Scientist: The target is a DNA-binding transcriptional regulator of the ArsR family, from Alphaproteobacteria. Its sequence is: MAERLSCETANLQARIDEASAFLKKLSNPDRLLICCALCDGERSVRELEDLLGIRQPGLSQQLAELREAGLVSARKAGKQVFYQLADPRVSRFISTMHDLFCS

The starting antibody Fv, numbered sequentially along VH and VL, is: VH: QITLKESGPTLVKPTQTLTLTCTFSGFSLRTEPRPPSWIRQPPGKALEWLALIYRFLKNSNNPSLKSRLTVTKDTSKNQVVLTMTNMDPVDTATYYCARAGSQNTFDYWGQGTLVTVSS VL: DIQMTQSPSSLSTSVGDRVTITCRASQGIDDNLAWYQQKPGKAPKLLIYEASKLQSGVASRFSGSGSGTDFTFTISSLQPEDVATYFCQQGYRPRITFGQGTKLEIK

Structure prediction before any mutation:
């Protein structure tokens, strides 16, 4: 048991600032919902408005927060901008939250 | 080799509740990002979308069916379930499950099951 | 709701002919338009997505074009196995809607 812990990974304490910053970005209800929506594939800004009911300019501000943190990325397609998850930890985090609150 | 298979009764009487199950093979509902969907087609008529089932959001249901339509997911069985109350002869259709891909387009479909509503 | 109107409702033509089917959306849907083939007794098969992109495993004689409200589906040279009903579909806004279909037959 103890040997497995020491051999498998760096401990969380060593990366606590990174983990804390990640949690701070996902603690906002609107950002959390955006991430939930993007777990099921890329979405345009219009689709996110329709799915989540988050109005502008608040939606664009929350998307900018997520993009600056490297949690989502954007691509342009004609007149639309599509967002997708850029950090694989996000979908795992959302799945864990679902297991904790919806099991 | 992704497969989707609808199962359930093929004949229901008016006012009864329809329950259909779609069983998925080749991927896991727990981890697959592309959402399942229910779509129906009355004989000789256009396809009618019924629902999209998301992993972490409220499902998107066709509002024309109001509260008659409930969709649920059982990840332990790799299944989604359609429940539709107060069936009427106009609900006679082939019911398909499908998986939504890019821009809510449907790249995989089940074989469909014809449900006839008659007395 | 966004209504999808196809033209023609049915079409009878010869092997080798060029087939053109149109789809009109009641409001703009950018390129969020798909085309499906459905043979009798079978589920629809996705042919074209994003108005013009060919789905993997679909023959190159099938193509799509258009944006906004007016879309065109083309079979460059009709084959006997292409006898089917063809549907357009928008996924731009809920509720997802389909065209009424175009039944394609061979003379």
């Amino acid at each position: 048991m103890a040997e497995r812990l020491s051999c498998e990974t760096a401990n969380l304490q060593a990366r606590i600032d990174e983990a804390s910053a990640f949690l701070k970005k996902l603690s906002n209800p609107d950002r959390l919902l955006i991430c939930c929506a993007l777990c099921d594939g890329e979405r345009s800004v219009r689709e996110l408005e329709d799915l989540l009911g988050i109005r502008q300019p608040g939606l664009s501000q929350q998307l900018a927060e997520l993009r600056e943190a490297g949690l989502v990325s954007a691509r342009k397609a004609g007149k639309q901008v599509f967002y997708q998850l850029a950090d694989p930890r996000v979908s795992r985090f959302i799945s864990t939250m679902h297991d904790l609150f919806c099991s | 080799q992704i497969t989707l298979k609808e199962s359930g009764p093929t004949l229901v009487k008016p006012t009864q509740t329809l329950t259909l199950t779609c069983t998925f093979s080749g991927f896991s509902l727990r981890t697959e990002p592309r959402p399942p969907s229910w779509i129906r087609q009355p004989p000789g008529k256009a396809l009618e979308w019924l629902a999209l089932i998301y992993r972490f959001l409220k499902n998107s249901n066709n509002p024309s069916l109001k509260s008659r339509l409930t969709v649920t997911k059982d990840t332990s069985k790799n299944q989604v379930v359609l429940t539709m109350t107060n069936m009427d002869p106009v609900d006679t259709a082939t019911y398909y499950c499908a998986r939504a891909g890019s821009q809510n387009t449907f790249d995989y479909w089940g074989q469909g099951t014809l449900v006839t509503v008659s007395s | 709701d966004i209504q999808m109107t196809q033209s023609p409702s049915s079409l009878s033509t010869s092997v080798g002919d060029r087939v053109t089917i149109t789809c009109r959306a009641s409001q703009g849907i950018d390129d969020n338009l798909a085309w499906y083939q459905q043979k009798p007794g079978k589920a629809p098969k996705l042919l074209i997505y994003e108005a013009s992109k060919l789905q993997s495993g679909v023959a190159s004689r099938f193509s799509g074009s258009g944006s906004g409200t007016d879309f065109t589906f083309t079979i460059s040279s009709l084959q006997p196995e292409d006898v089917a009903t063809y549907f357009c579909q928008q996924g731009y806004r809920p509720r997802i809607t389909f065209g009424q279909g175009t039944k394609l037959e061979i003379k």

Colleague: Every structure and effect on binding here comes from computation, not experiment.

Scientist: Would I regret ordering VH Tyr54Arg, in CDR-H2?

Colleague: Not really; predicted binding is about the same. Arginine keeps the tyrosine's contact with the target's Leu51 and also reaches Asp40. VH Arg55 loses its salt bridge to that aspartate, while VH Ser102 gains a hydrogen bond to target Glu42. Such changes may cancel out, and the starting design stays.

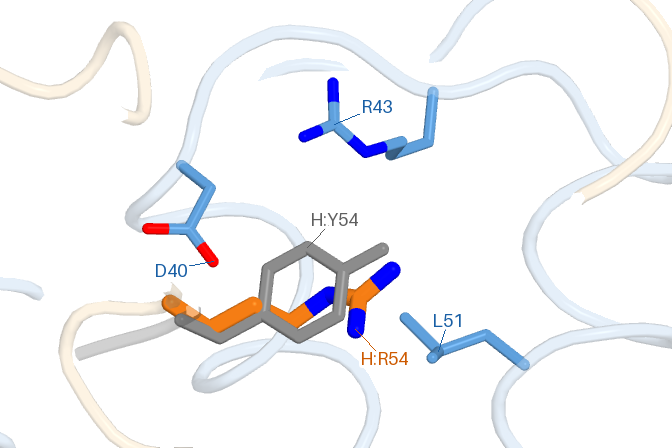
VH Tyr54Arg, with the old side chain gray, the new one orange, and target Asp40, Arg43 and Leu51 blue. In every panel, a dashed line is a polar contact in that particular model; the text follows the consensus of the predictions, so the two can differ.

Scientist: Up, down or flat: how does VL Tyr92Arg, in CDR-L3, affect binding?

Colleague: Up, in the prediction, making this the best design so far. The tyrosine's hydrogen bonds to target Arg46 go, but arginine still lies against it, despite their like charges, and forms a salt bridge with target Asp50. VL Arg93 leaves Arg46, and VH gains packing on the target's Asp40, Leu51 and Phe82, so the benefit may be spread across the interface.

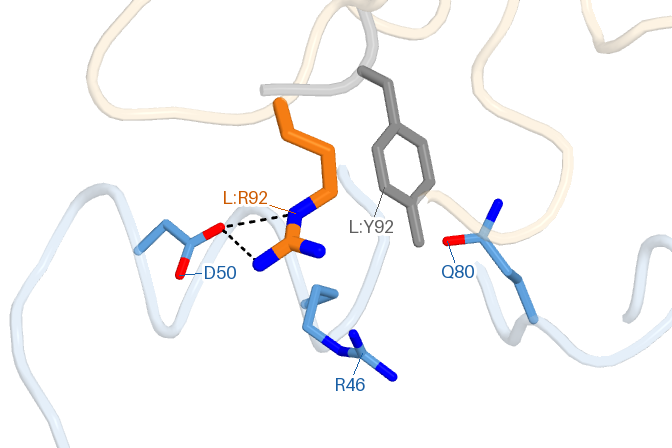
VL Tyr92Arg beside target Arg46, Asp50 and Gln80.

Scientist: On that new background, is VH Tyr54Asp expected to enhance or reduce affinity?

Colleague: It is expected to reduce it greatly, and is dropped. The tyrosine rests against the target's Asp40 and Leu51, whereas the mutant has no reliably modelled placement. Repulsion from Asp40 and lost packing are plausible causes, but only guesses.

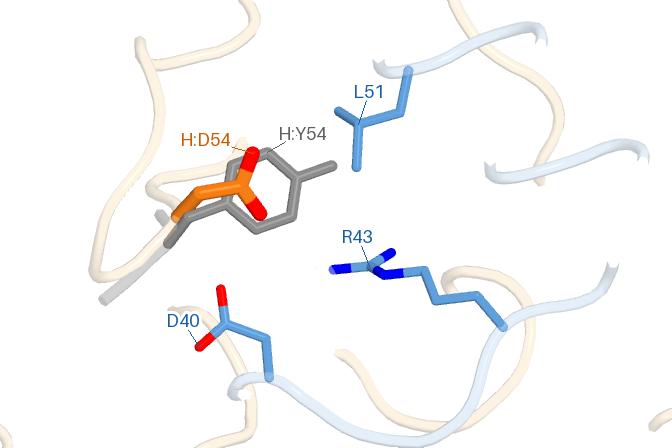
VH Tyr54Asp with target Asp40, Arg43 and Leu51.

Scientist: Does VH Tyr54Arg damage binding now that VL Arg92 is present?

Colleague: It does; predicted binding suffers, so tyrosine stays. This time arginine touches target Asp40 but misses Leu51, and VL Arg93 loses its packing against target Asp50. Since the same mutation is tolerated when it reaches Leu51, that nonpolar contact probably matters.

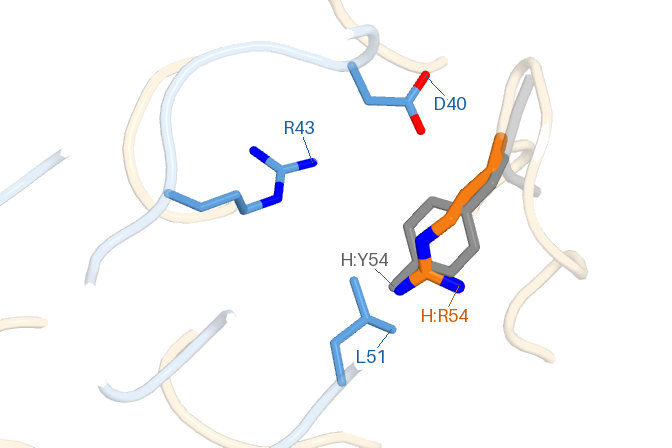
VH Tyr54Arg near target Asp40, Arg43 and Leu51.

Scientist: Is VH Arg34Gly, in CDR-H1, bad news for binding?

Colleague: No, it's very good news: a large predicted gain, giving the best design so far. Arginine only grazes target Asp40, while glycine makes a hydrogen bond with it, backbone to backbone. Removing the side chain probably gives the loop the room or flexibility to make that bond.

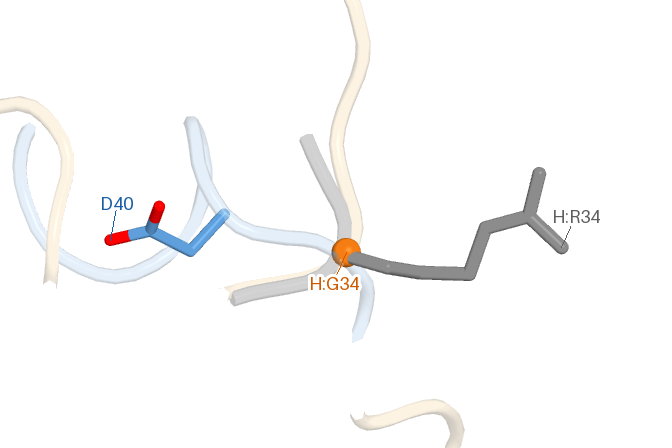
VH Arg34Gly next to target Asp40.

Scientist: With that glycine carried forward, would I regret VL Asp31Ile, in CDR-L1?

Colleague: Not really; computed binding hardly moves, and the mutation isn't kept. Aspartate just brushes the target's Ala77 and Gln80, whereas isoleucine settles against Ala77 and Gly78. That may be offset by lost salt bridges, from VL Asp30 to target Arg46 and from VL Arg92 to target Asp50.

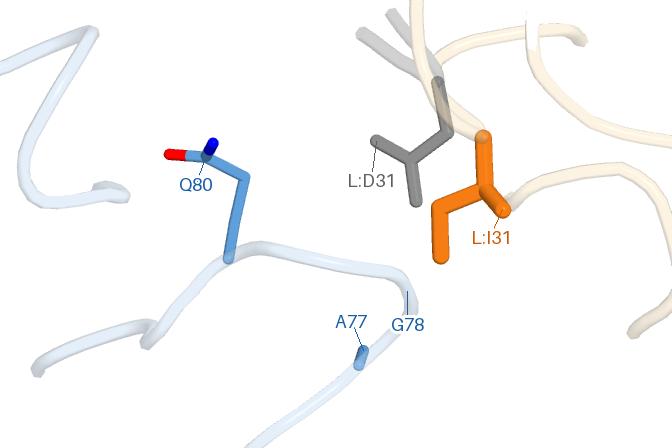
VL Asp31Ile with target Ala77, Gly78 and Gln80.

Scientist: Up, down or flat for VH Gln103Met, in CDR-H3?

Colleague: Flat, as modelled, so glutamine stays. Both side chains lie against the target's Glu47 and Phe82. Methionine generally suits an aromatic neighbour, but here it reaches nothing new, and VL Arg93 slips off target Asp50.

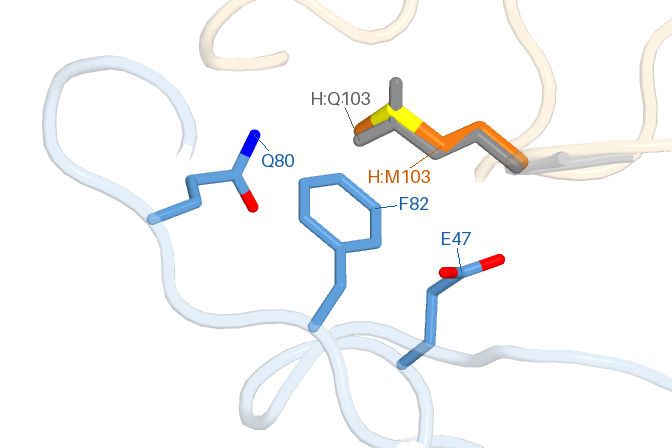
VH Gln103Met beside target Glu47, Gln80 and Phe82.

Scientist: Should VL Lys53Gln, in CDR-L2, enhance or reduce affinity?

Colleague: It is expected to do neither, and isn't adopted. Lysine sits near the target's Arg75, another positive charge, while glutamine makes no lasting contact. Removing the charge brings no clear benefit, which suggests that any repulsion is mild.

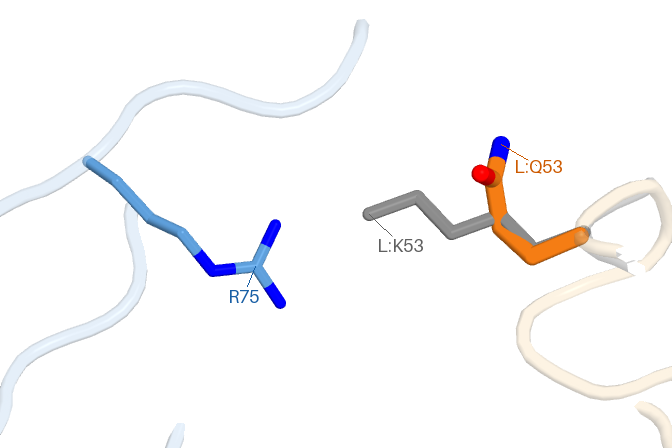
VL Lys53Gln and target Arg75.

Scientist: Does VL Arg92Ile damage binding?

Colleague: It doesn't; predicted binding is stable, though arginine remains in the best design so far. Isoleucine keeps the packing against target Arg46 without the like charge, but cannot form a salt bridge with target Asp50. VL Arg93 takes over that bridge and the backbone of VL Gly28 hydrogen-bonds to Arg46, which may compensate.

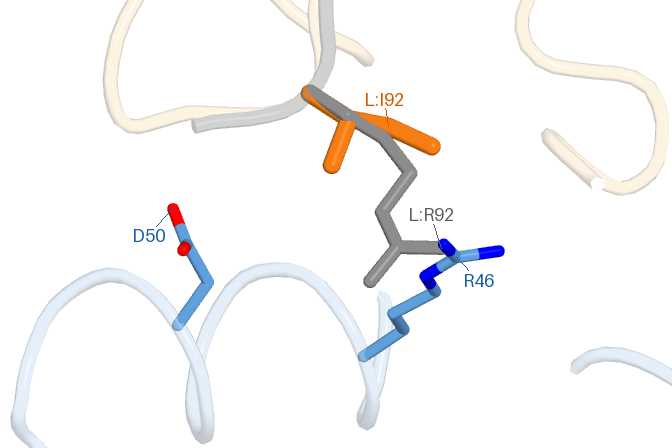
VL Arg92Ile with target Arg46 and Asp50.

Scientist: Is the neighbouring mutation, VL Arg93Tyr, bad news?

Colleague: Neither good nor bad, by the prediction, and it isn't carried forward. Arginine leans on the target's Asp50 and Leu51, while tyrosine finds no consistent partner. Those contacts seem to contribute little.

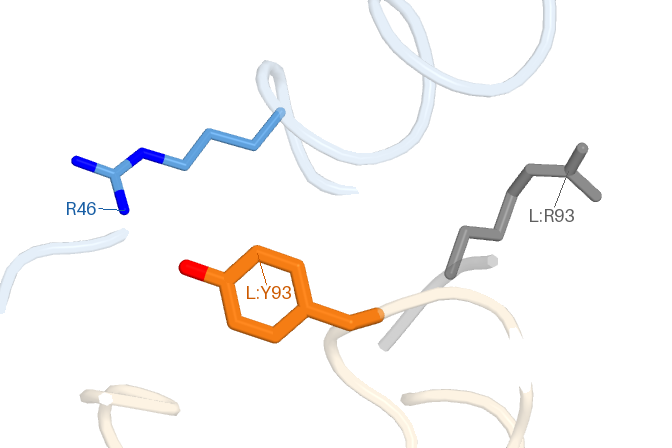
VL Arg93Tyr and target Arg46, with the old binder overlaid on the new pose.

Scientist: Would I regret ordering VH Leu57Trp + VL Asp30Gln + VL Glu50Arg, in CDR-H2, CDR-L1 and CDR-L2?

Colleague: Probably; predicted binding gets far worse, and the set is dropped. No dependable complex emerges, so only the old contacts offer clues. VH Leu57 nestles among the target's Cys36, Ala37, Leu51 and Leu52, where tryptophan may be too bulky. VL Asp30 and Glu50 form salt bridges with target Arg46 and Arg75 respectively, and the mutations remove one charge and reverse the other. This round can't apportion the blame.

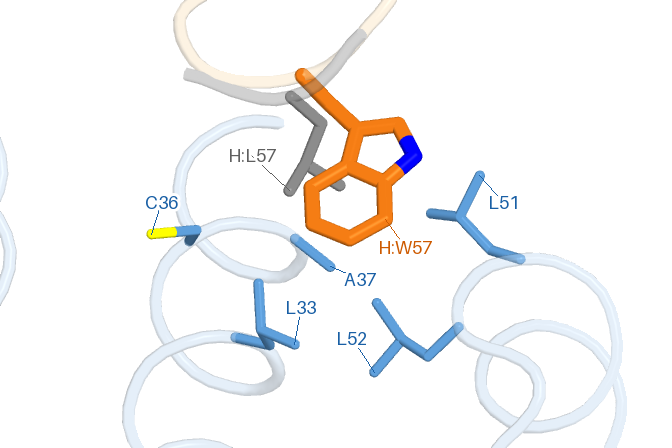
VH Leu57Trp among target Leu33, Cys36, Ala37, Leu51 and Leu52.

Scientist: Up, down or flat for VH Tyr54Asp, now alongside VH Gly34?

Colleague: Sharply down in the prediction, so tyrosine stays. Aspartate gains a salt bridge with target Arg43, but gives up the ring's packing on Asp40 and Leu51 and puts a negative charge near Asp40. The new bridge apparently can't repay those costs.

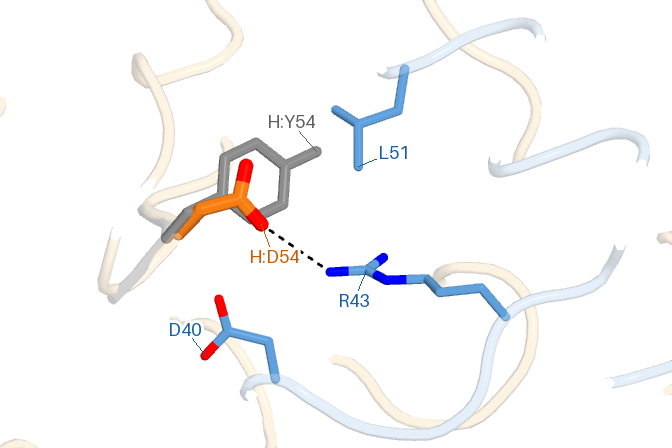
VH Tyr54Asp beside target Asp40, Arg43 and Leu51.

Scientist: Is VL Asp30Gly expected to raise or lower affinity?

Colleague: Neither is expected, and aspartate is retained. Glycine loses the salt bridge to target Arg46 and the packing on Gln80, with no stable replacement. Both therefore look dispensable in this design.

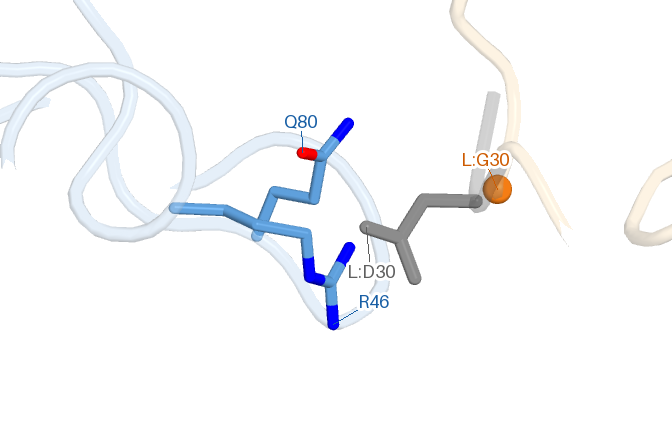
VL Asp30Gly with target Arg46 and Gln80.

Scientist: Does VH Ser102Arg, in CDR-H3, harm binding?

Colleague: It doesn't; computed binding holds level, and serine stays. Its hydrogen bond to target Glu42 becomes a salt bridge with added packing, and VH Arg30 gains a bridge to target Asp99. However, the new arginine also approaches the target's positive Arg75, and VL Arg93 loses its packing, which may erase the benefit.

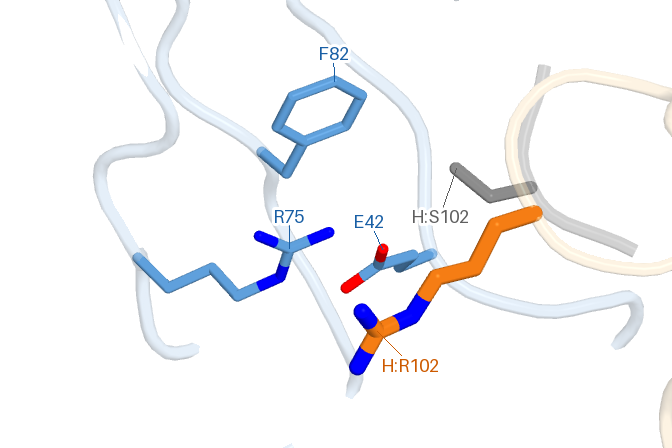
VH Ser102Arg near target Glu42, Arg75 and Phe82.

Scientist: Is VH Phe56Trp + VH Ser102His + VL Arg93Lys bad news?

Colleague: Yes, binding is predicted to weaken, so none is kept. In CDR-H2, tryptophan touches the same target residues as phenylalanine: Cys36, Cys39, Ile94, Ser95 and His98. Histidine keeps the hydrogen bond to target Glu42 and adds packing there and on Phe82. Lysine only skims target Asp50, where arginine rests on both Asp50 and Leu51, and VH Arg55 loses packing on target Asp40. These contacts don't single out a cause.

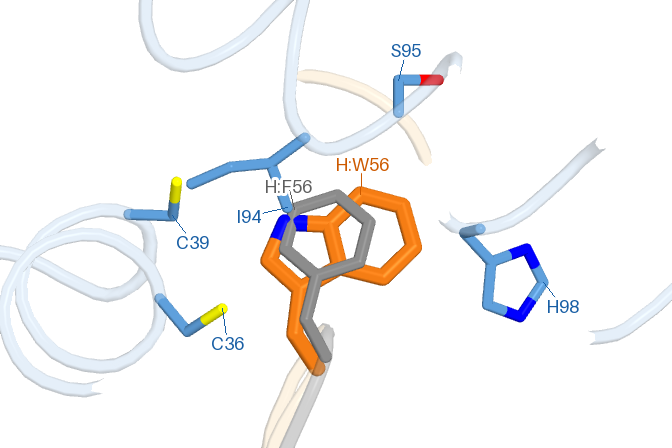
VH Phe56Trp among target Cys36, Cys39, Ile94, Ser95 and His98.

Scientist: Would I regret VL Asp30Thr?

Colleague: Not really; modelled binding is essentially unchanged, and the best design so far stands. Threonine loses the salt bridge to target Arg46 and scarcely reaches Gln80, which gains a hydrogen bond with VH Gln103. As with glycine, the acid seems optional.

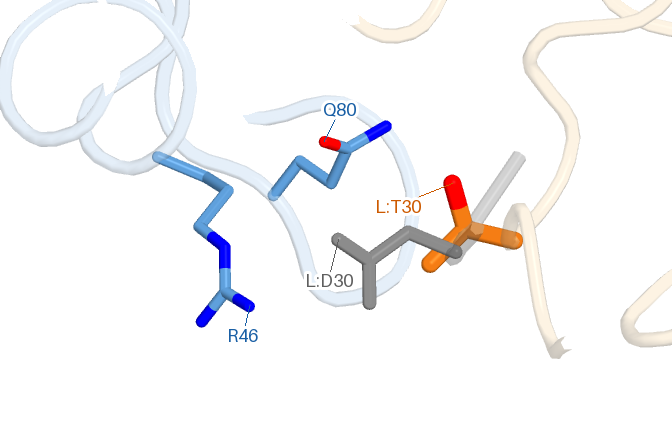
VL Asp30Thr beside target Arg46 and Gln80.

Scientist: Up, down or flat for VH Gln103Met + VL Asp31Ile + VL Arg92Tyr?

Colleague: Up, as predicted, and all three are kept. Methionine lies against target Phe82 but leaves Glu47, and isoleucine covers target Ala77 and Gly78. The restored tyrosine trades the salt bridge with target Asp50 for hydrogen bonds to Arg46. VL Asp30 loses its bridge to Arg46, but gains contact with the target's Gly78 and a hydrogen bond to the Lys79 backbone. The first two mutations are neutral alone, and tyrosine trails arginine on the starting background, so the gain seems to depend on context and can't be credited to any one mutation.

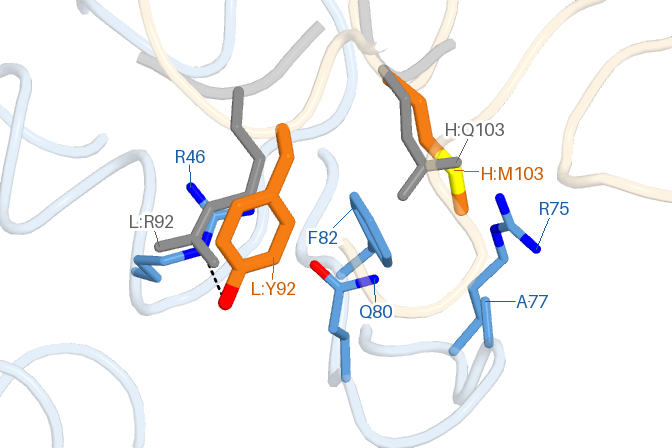
VL Arg92Tyr + VH Gln103Met with target Arg46, Arg75, Ala77, Gln80 and Phe82, the old binder overlaid on the new pose.

Scientist: Which design comes out best overall?

Colleague: That one, which has a confidently modelled interface and is predicted to bind far better than the start. With VL position 92 back to tyrosine, its net changes are VH Arg34Gly + VH Gln103Met + VL Asp31Ile. Its sequence is: VH: QITLKESGPTLVKPTQTLTLTCTFSGFSLRTEPGPPSWIRQPPGKALEWLALIYRFLKNSNNPSLKSRLTVTKDTSKNQVVLTMTNMDPVDTATYYCARAGSMNTFDYWGQGTLVTVSS VL: DIQMTQSPSSLSTSVGDRVTITCRASQGIDINLAWYQQKPGKAPKLLIYEASKLQSGVASRFSGSGSGTDFTFTISSLQPEDVATYFCQQGYRPRITFGQGTKLEIK

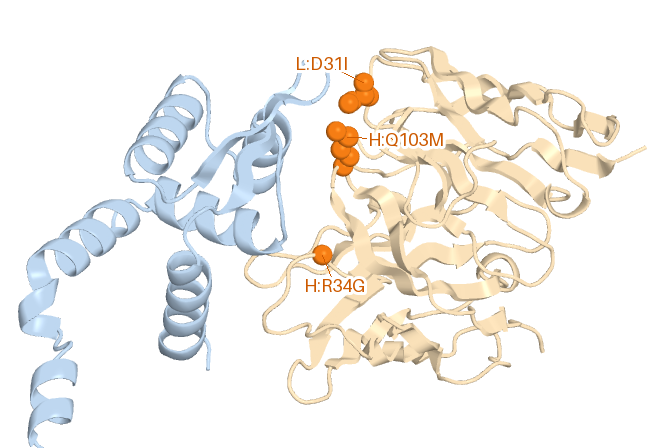
The whole final complex, with the target pale blue, the binder pale orange, and side chains that differ from the start as orange spheres.

Scientist: So what does this target want from a binder?

Colleague: The predictions favor a close VH fit around the target's Asp40. Glycine at VH 34 allows a backbone hydrogen bond there and gives the clearest single gain, while VH Pro33, Pro35 and Arg55 also contact that aspartate. VH 54 does best with a large side chain that reaches target Leu51, as tyrosine does. The hydrophobic VH Phe56 and Leu57 cover the neighbouring helical surface.

Farther along, the predictions favor a combination: nonpolar VH Met103 on target Phe82, nonpolar VL Ile31 on target Ala77 and Gly78, and VL Tyr92 hydrogen-bonded to target Arg46. VH Ser102 bonds to target Glu42, and the acidic VL Glu50 pairs with target Arg75. VL positions 30, 53 and 93 tolerate the single mutations tried.

The predictions argue against aspartate at VH 54 and, depending on background, arginine. Tryptophan at VH 56 or 57 and charge reversal at VL 50 also deserve caution, though they appear only in combinations. An added salt bridge is no guarantee of better predicted binding here; backbone fit and well-placed packing look like better guides.